Scientist: The target is an ArsR family transcriptional regulator: MPLEFSSSDETPGLERVVGVLDDAACREIIAVLEAPKTVSDIADAADLPLSTTYRKLDRLTEAGLVEETVGVRQGRHTKSRYVATFDRIGICLDEERTFRIDVDQSQAQSLGGWANAIRKL

The starting nanobody is: EVQLLESGGGLVQPGGSLRLSCAASGFRFRNSPMSWVRQAPGKGPEWVSGFNGQGGSTLYADSVKGRFTISRDNSKNTLYLQMNSLRAEDTAVYYCAKIIFVRNSYGAFTYRGQGTLVTVSS

The two are predicted to dock like this:
């Protein structure tokens, strides 16, 4: 990775990902994100206070497991929706006996996924 | 609000080089899959290169492989495309795109900038 040689901020940290998976509210938010939802819809579905939901979504976003989308209408804010962006989380012990965590998005690993994504530009 | 601003386009002779930049704001840059897309006059958009937001891996269309290099600088929230050995058929408006791949779906949310024109001509 040409831009990673000095700092490792470019991958999800083990602590960030494991921490959100250890958090019951974070797991419930992931569970209800079968489709894009607004923050208030997430809070209702996960049975969480709105302020808690915002904080947990921020942690999940930092960990790379969800992402905020904004409305496509130009020039006016629409309600943000959140989506779950991963297919699999892998944890392994590497050759140096260090835990490594991978957060996988299968569509981003193939030319077909990228081609499909830009087709509607 | 997602904002993407491309720069670095211009007129260059065949065989020449250019480096495109894309200044990004309004989202968590280091976690985001990003792409360069180009559109030649009278044609639909063509995917050029992608940068995976999670592991930093890169992919290229066959037409540019070995000639173009995508990279990014997370401290500057900037995506780059180094274009070498340019050909007339590389003439296009080049767009920086942010892609949100939706889990369990074929759909994605895409955002692009205004683009920067690259003209490869004698």
């Amino acid at each position: 990775m040409p831009l990673e040689f000095s700092s490792s901020d470019e991958t999800p940290g083990l602590e960030r990902v494991v921490g959100v998976l250890d958090d019951a509210a974070c797991r419930e938010i992931i569970a209800v994100l079968e489709a894009p939802k607004t923050v208030s819809d997430i809070a209702d579905a996960a049975d969480l206070p709105l302020s808690t939901t915002y904080r947990k979504l921020d942690r999940l976003t930092e960990a790379g497991l969800v992402e905020e989308t904004v409305g496509v209408r130009q020039g006016r804010h629409t309600k943000s929706r959140y989506v779950a962006t991963f297919d699999r989380i892998g944890i392994c012990l590497d050759e140096e006996r260090t835990f490594r965590i991978d957060v996988d998005q299968s569509q981003a690993q193939s030319l077909g996924g990228w081609a499909n994504a830009i087709r509607k530009l | 609000e997602v904002q993407l601003l491309e720069s670095g386009g211009g007129l260059v002779q065949p065989g020449g080089s250019l480096r495109l930049s894309c200044a990004a704001s309004g989202f968590r840059f280091r976690n985001s899959p990003m792409s360069w897309v180009r559109q030649a006059p009278g044609k639909g958009p063509e995917w050029v290169s992608g940068f995976n937001g999670q592991g930093g891996s890169t992919l290229y269309a066959d037409s540019v492989k070995g000639r173009f290099t995508i990279s990014r600088d997370n401290s500057k929230n900037t995506l780059y495309l180094q274009m070498n050995s340019l050909r007339a058929e590389d003439t296009a408006v080049y767009y920086c795109a942010k892609i949100i791949f939706v889990r369990n779906s074929y759909g994605a949310f895409t955002y692009r900038g205004q683009g920067t024109l690259v003209t490869v001509s004698s």

All structures and outcomes here come from computation, not from experiment.

Numbering each chain sequentially, what does Leu59→Met + Phe109→Ser do to the binder?

Colleague: Leu59 in CDR2 rests against target Gln109 and Ser110, and Phe109 in CDR3 against target Pro36 and Thr69. Predicted affinity falls relative to the start. No reliable pose emerges, though losing the aromatic packing is a plausible cause.

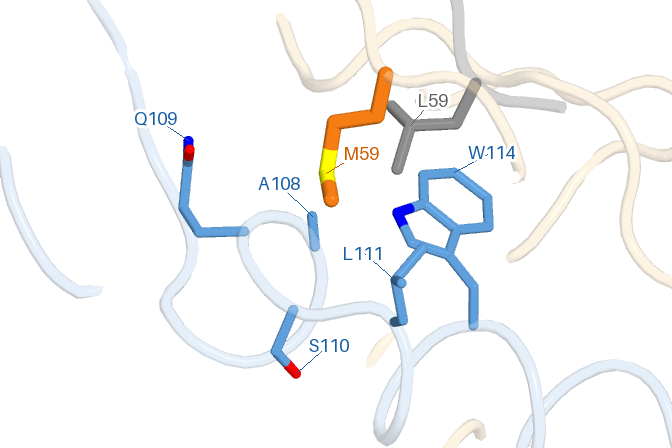
Leu59→Met near target Gln109, Ser110 and Leu111, with the old side chain gray, the new one orange and target residues blue. Here and below, any dashes link polar atoms that lie close in one sampled model; the discussion ignores those that don't recur across predictions.

Scientist: And Asn52→Arg + Thr110→Asn?

Colleague: Asn52 in CDR2 grazes target Ala108, Gln109 and Trp114, while Thr110 in CDR3 lies against target Ala117 and Leu121. This mutant is predicted to bind worse. Its placement is uncertain; arginine might crowd the interface, or asparagine might suit the nonpolar patch poorly.

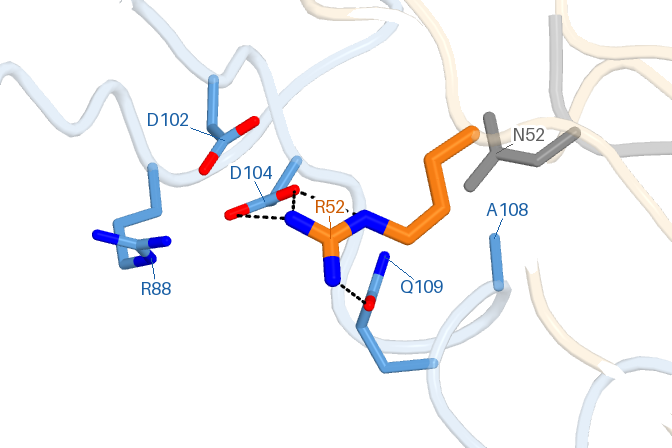
Asn52→Arg with target Asp102, Asp104, Ala108 and Gln109.

Scientist: What about Ser32→Arg + Leu59→Val?

Colleague: Ser32 in CDR1 hydrogen-bonds to target Glu67, and Leu59 meets target Gln109 and Ser110. Predicted binding is essentially unchanged, so the start remains the running best. Arginine forms a salt bridge with target Glu67 and bonds to the Thr61 backbone, and valine touches target Trp114. Binder Ile100 loses target Thr69, so gains and losses may cancel.

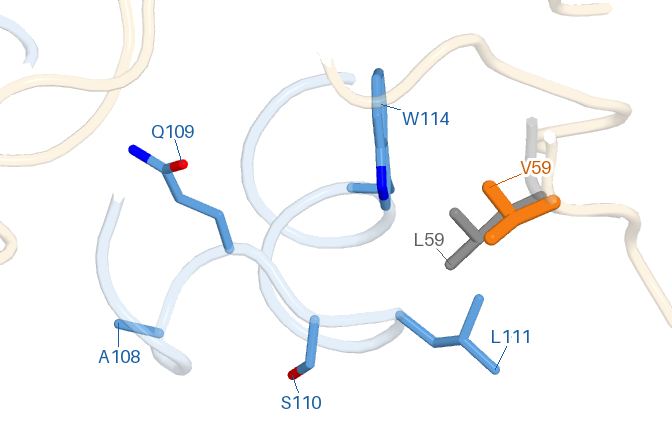
Leu59→Val with target Gln109, Ser110 and Trp114.

Scientist: How does Arg28→Thr fare?

Colleague: Arg28 in CDR1 leans on target Thr61 and forms a salt bridge with Glu62. Predicted affinity rises, making this the running best. Threonine hydrogen-bonds to target Glu62, while binder Arg30 and Arg103 gain bonds to the target backbone at Glu62 and Phe86, respectively. The shorter side chain may let the loops settle more favorably.

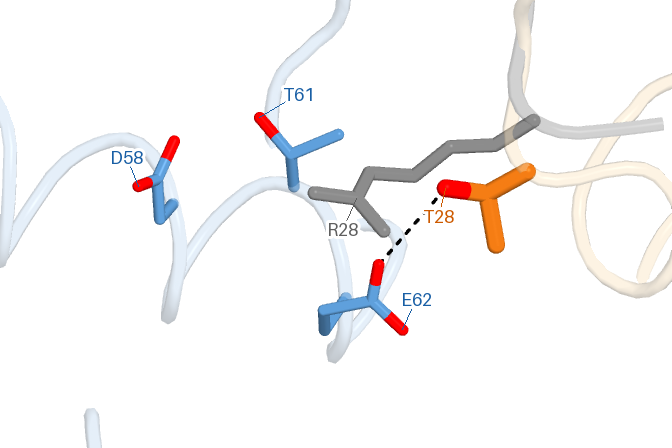
Arg28→Thr with target Asp58, Thr61 and Glu62.

Scientist: Keeping Thr28, what happens with Arg30→Tyr + Phe101→Glu?

Colleague: Arg30 in CDR1 engages both the charge and the backbone of target Glu62, although the target's positive Arg16 is close. Phe101 in CDR3 nestles among target Gln107, Ala108, Gly113, Trp114 and Ala117. Predicted binding is sharply reduced, with no dependable pose. Burying a carboxylate or removing the salt bridge could each be costly.

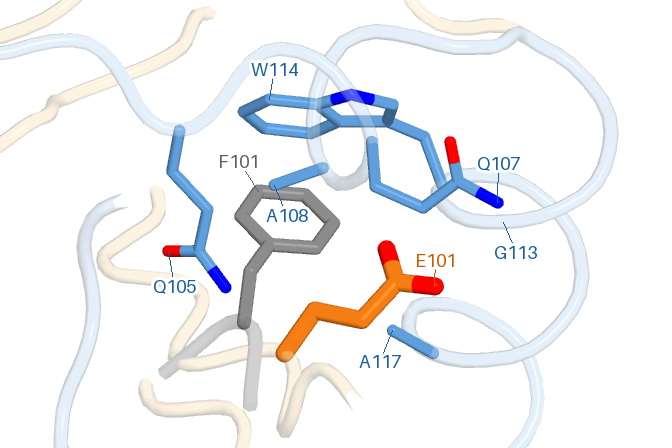
Phe101→Glu with target Gln107, Ala108, Trp114 and Ala117.

Scientist: And Ile100→Gln?

Colleague: Ile100 in CDR3 sits against Glu67 and Thr69 on a target strand. The mutant is predicted to bind worse. Yet glutamine keeps those contacts, reaches target Val83, and hydrogen-bonds to Glu67 and the Glu68 backbone. Binder Phe101 also trades target Gly113 for Gln105. These contacts don't explain the decline; perhaps the new bonds fail to repay stripping water from the amide.

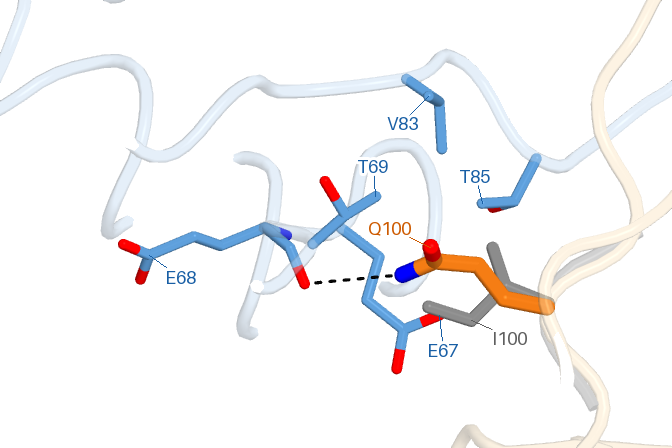
Ile100→Gln with target Glu67, Glu68, Thr69 and Val83.

Scientist: What comes of Gly50→Ile + Asn52→Ile?

Colleague: Both CDR2 residues lightly touch target Trp114, and Asn52 also brushes target Ala108 and Gln109. Predicted affinity falls steeply. There is no trustworthy pose to inspect, but two branched side chains may need more room than this spot offers.

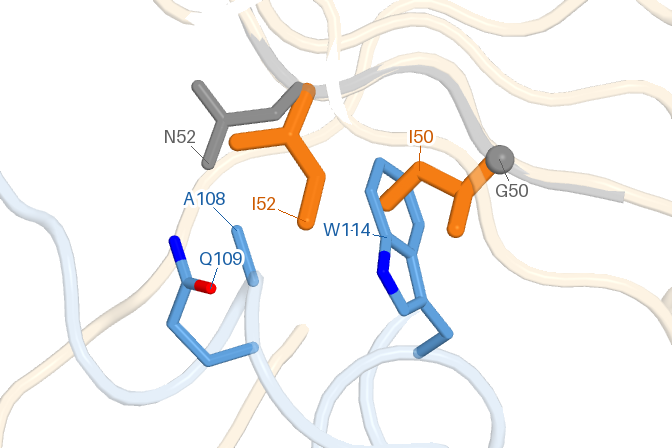
Gly50→Ile + Asn52→Ile, overlaid on the earlier design's pose, with target Ala108, Gln109 and Trp114.

Scientist: How about Gln54→Gly + Val102→Leu?

Colleague: Gln54 in CDR2 bonds to the target's Ala63 backbone and touches its Val103. Val102 in CDR3 contacts target Val83 and uses its own backbone to bond to target Gln107. Predicted binding is reduced. The pose shifts: glycine makes only glancing contact, and leucine keeps the packing but loses the bond. Binder Thr28 and Ser57 gain contacts, but Arg30 and Asn31 lose hydrogen bonds to the target backbone, which may matter more.

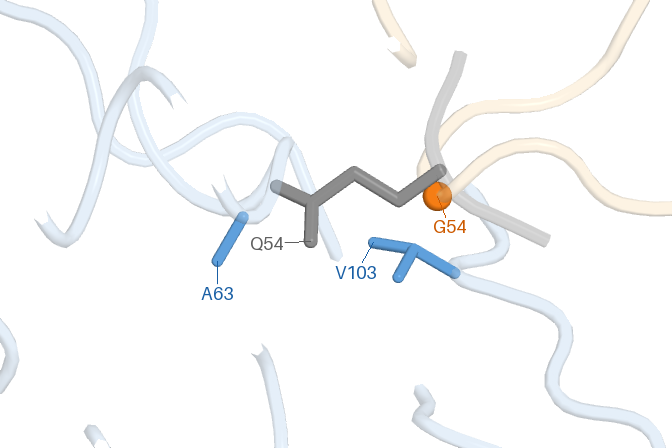
Gln54→Gly, with the old binder overlaid on the new pose, near target Ala63 and Val103.

Scientist: What does Gly55→Asn do?

Colleague: Gly55 in CDR2 has no consistent contact with the target. This mutant is predicted to bind far better and becomes the running best. Asparagine only skims target Gln109, while binder Arg103 gains a bond to the target's Asp87 backbone and binder Gln54 loses its bond to Ala63. That hardly explains so large a gain, so an effect on loop shape is possible.

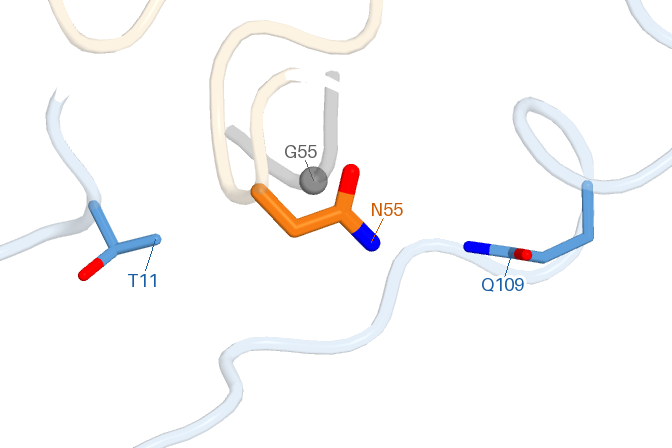
Gly55→Asn with target Thr11 and Gln109.

Scientist: With Thr28 and Asn55 in place, what about Arg30→Tyr + Tyr111→His?

Colleague: Arg30 still pairs with target Glu62, and Tyr111 in CDR3 hydrogen-bonds to the target's Val70 backbone. Predicted affinity falls a long way, and the pose is unresolved. Both mutants containing Tyr30 fare badly, which casts suspicion on losing the salt bridge, though neither isolates that substitution.

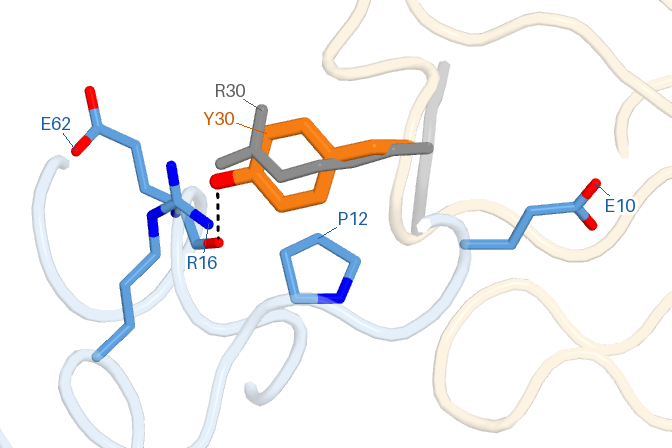
Arg30→Tyr with target Glu10, Pro12, Arg16 and Glu62.

Scientist: And Phe51→Leu + Arg103→Tyr?

Colleague: Phe51 in CDR2 just reaches target Trp114. Arg103 in CDR3 lies along target Ala84 and Phe86, pairs backbones with Ala84, and bonds to the Phe86 and Asp87 backbones. Predicted binding is reduced. Leucine keeps the faint contact. Tyrosine retains the backbone pairing and touches target Ala84 and Asp87, but lacks arginine's side-chain hydrogen bonds, a possible cause that this pair cannot establish.

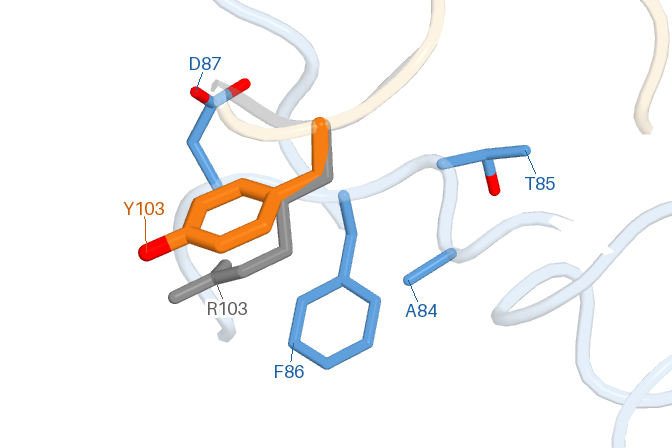
Arg103→Tyr with target Ala84, Thr85, Phe86 and Asp87.

Scientist: What happens with Leu59→Tyr?

Colleague: Leu59 now contacts target Gln109, Ser110 and Leu111. Predicted affinity stays about level, so leucine is kept. Tyrosine bonds to the target's Ala108 backbone and rests against Ala108, Gln109, Leu111 and Trp114. The position seems tolerant, exchanging one set of contacts for another.

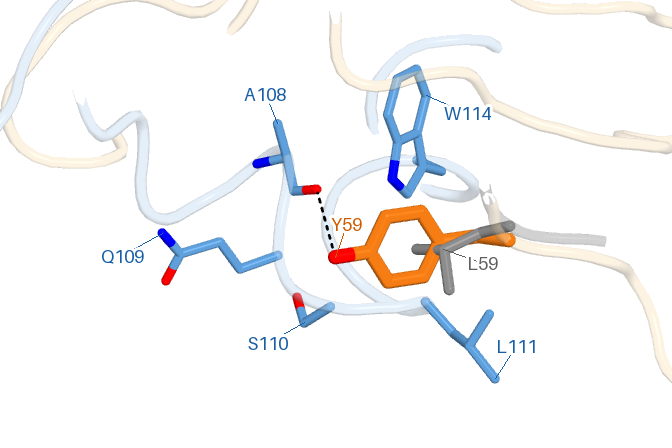
Leu59→Tyr with target Ala108, Gln109, Leu111 and Trp114.

Scientist: How does Gln54→Arg compare?

Colleague: In the running best, Gln54 touches target Pro12, Val103 and Gln105 and bonds to the Gly64 backbone. The mutant is predicted to bind worse. Arginine keeps target Gly64 and Val103 and adds a bond to Thr85, while binder Phe101 gains target Gln105. However, binder Thr28, Asn31 and Arg103 lose hydrogen bonds, suggesting that fitting arginine disturbs other loops.

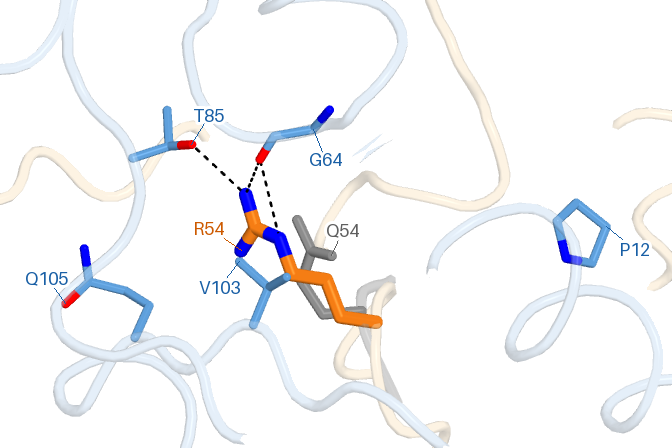
Gln54→Arg with target Gly64, Thr85, Val103 and Gln105.

Scientist: What about Arg30→Lys?

Colleague: Arg30 holds target Glu62 through a salt bridge and a bond to its backbone. Predicted affinity falls. Lysine makes neither interaction yet stays near target Arg16, and binder Thr28 loses its bond to Glu62 too. Charge alone seems insufficient without arginine's reach and hydrogen-bonding geometry.

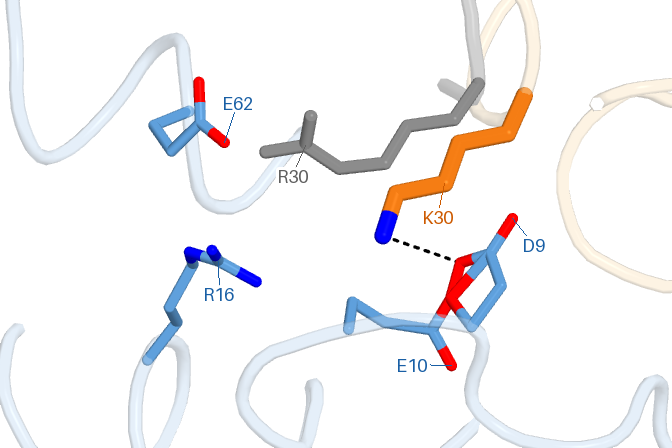
Arg30→Lys with target Asp9, Glu10, Arg16 and Glu62.

Scientist: And Pro33→Asp + Tyr106→Gly?

Colleague: Pro33 in CDR1 rests on target Trp114, whereas Tyr106 in CDR3 has no stable target partner. Predicted binding is improved, and both substitutions join the running best. Aspartate still meets Trp114, the glycine backbone bonds to target Asn116, and binder Phe101 gains packing against target Gln105. Glycine may help CDR3 approach the helix, but either substitution could be responsible.

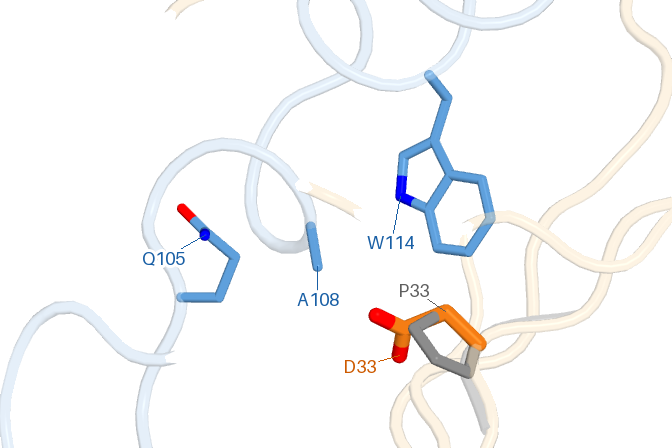
Pro33→Asp with target Gln105, Ala108 and Trp114.

Scientist: What does Phe101→Val do?

Colleague: Phe101 fits among target Gln105, Gln107, Ala108, Gly113, Trp114 and Ala117, with its backbone bonded to Gln105. The mutant is predicted to bind far worse and cannot be placed reliably. Valine is hydrophobic too, but probably too small to replace the ring.

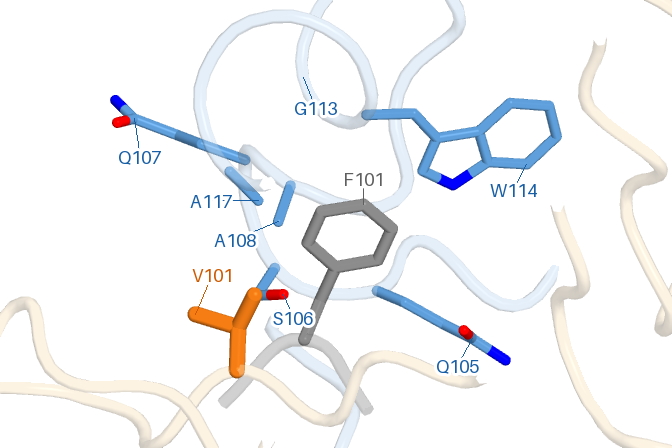
Phe101→Val with target Gln105, Gln107, Trp114 and Ala117.

Scientist: Which design is best overall?

Colleague: The one carrying Arg28→Thr + Pro33→Asp + Gly55→Asn + Tyr106→Gly. It is predicted to bind far better than the start, with a confidently modelled interface. Its sequence is: EVQLLESGGGLVQPGGSLRLSCAASGFTFRNSDMSWVRQAPGKGPEWVSGFNGQNGSTLYADSVKGRFTISRDNSKNTLYLQMNSLRAEDTAVYYCAKIIFVRNSGGAFTYRGQGTLVTVSS

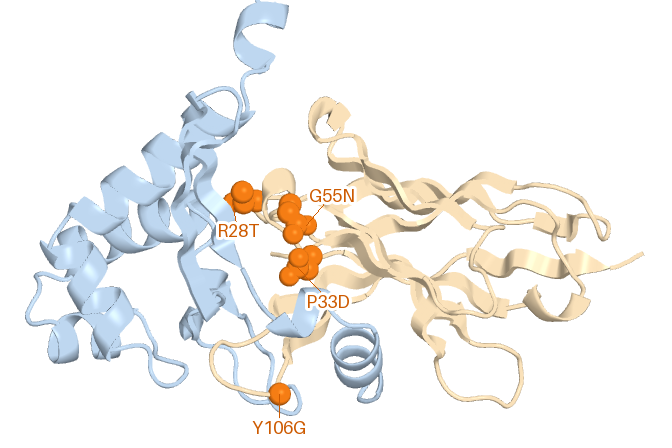
The whole final complex, with the target pale blue, the binder pale orange and side chains that differ from the start as orange spheres.

Scientist: So what does this target want from a binder?

Colleague: The predictions favor hydrophobic cover for the target's helical surface around Trp114, Ala117 and Ile118, supplied by binder Val37, Trp47, Ile99 and especially the aromatic ring of Phe101. Around that, they favor arginine at binder position 30 for target Glu62, probably arginine at 103 for the target backbone at Phe86 and Asp87, nonpolar isoleucine at 100, and glutamine at 54. They also prefer compact, polar threonine at 28 and asparagine at 55, and Asp33 together with Gly106. Position 59 allows some variety.

They disfavor shrinking Phe101, swapping Arg30 even for lysine and, judging only from paired substitutions, adding bulk at 50 and 52. Extra local hydrogen bonds do not ensure higher predicted affinity, so each substitution needs judging across the whole interface.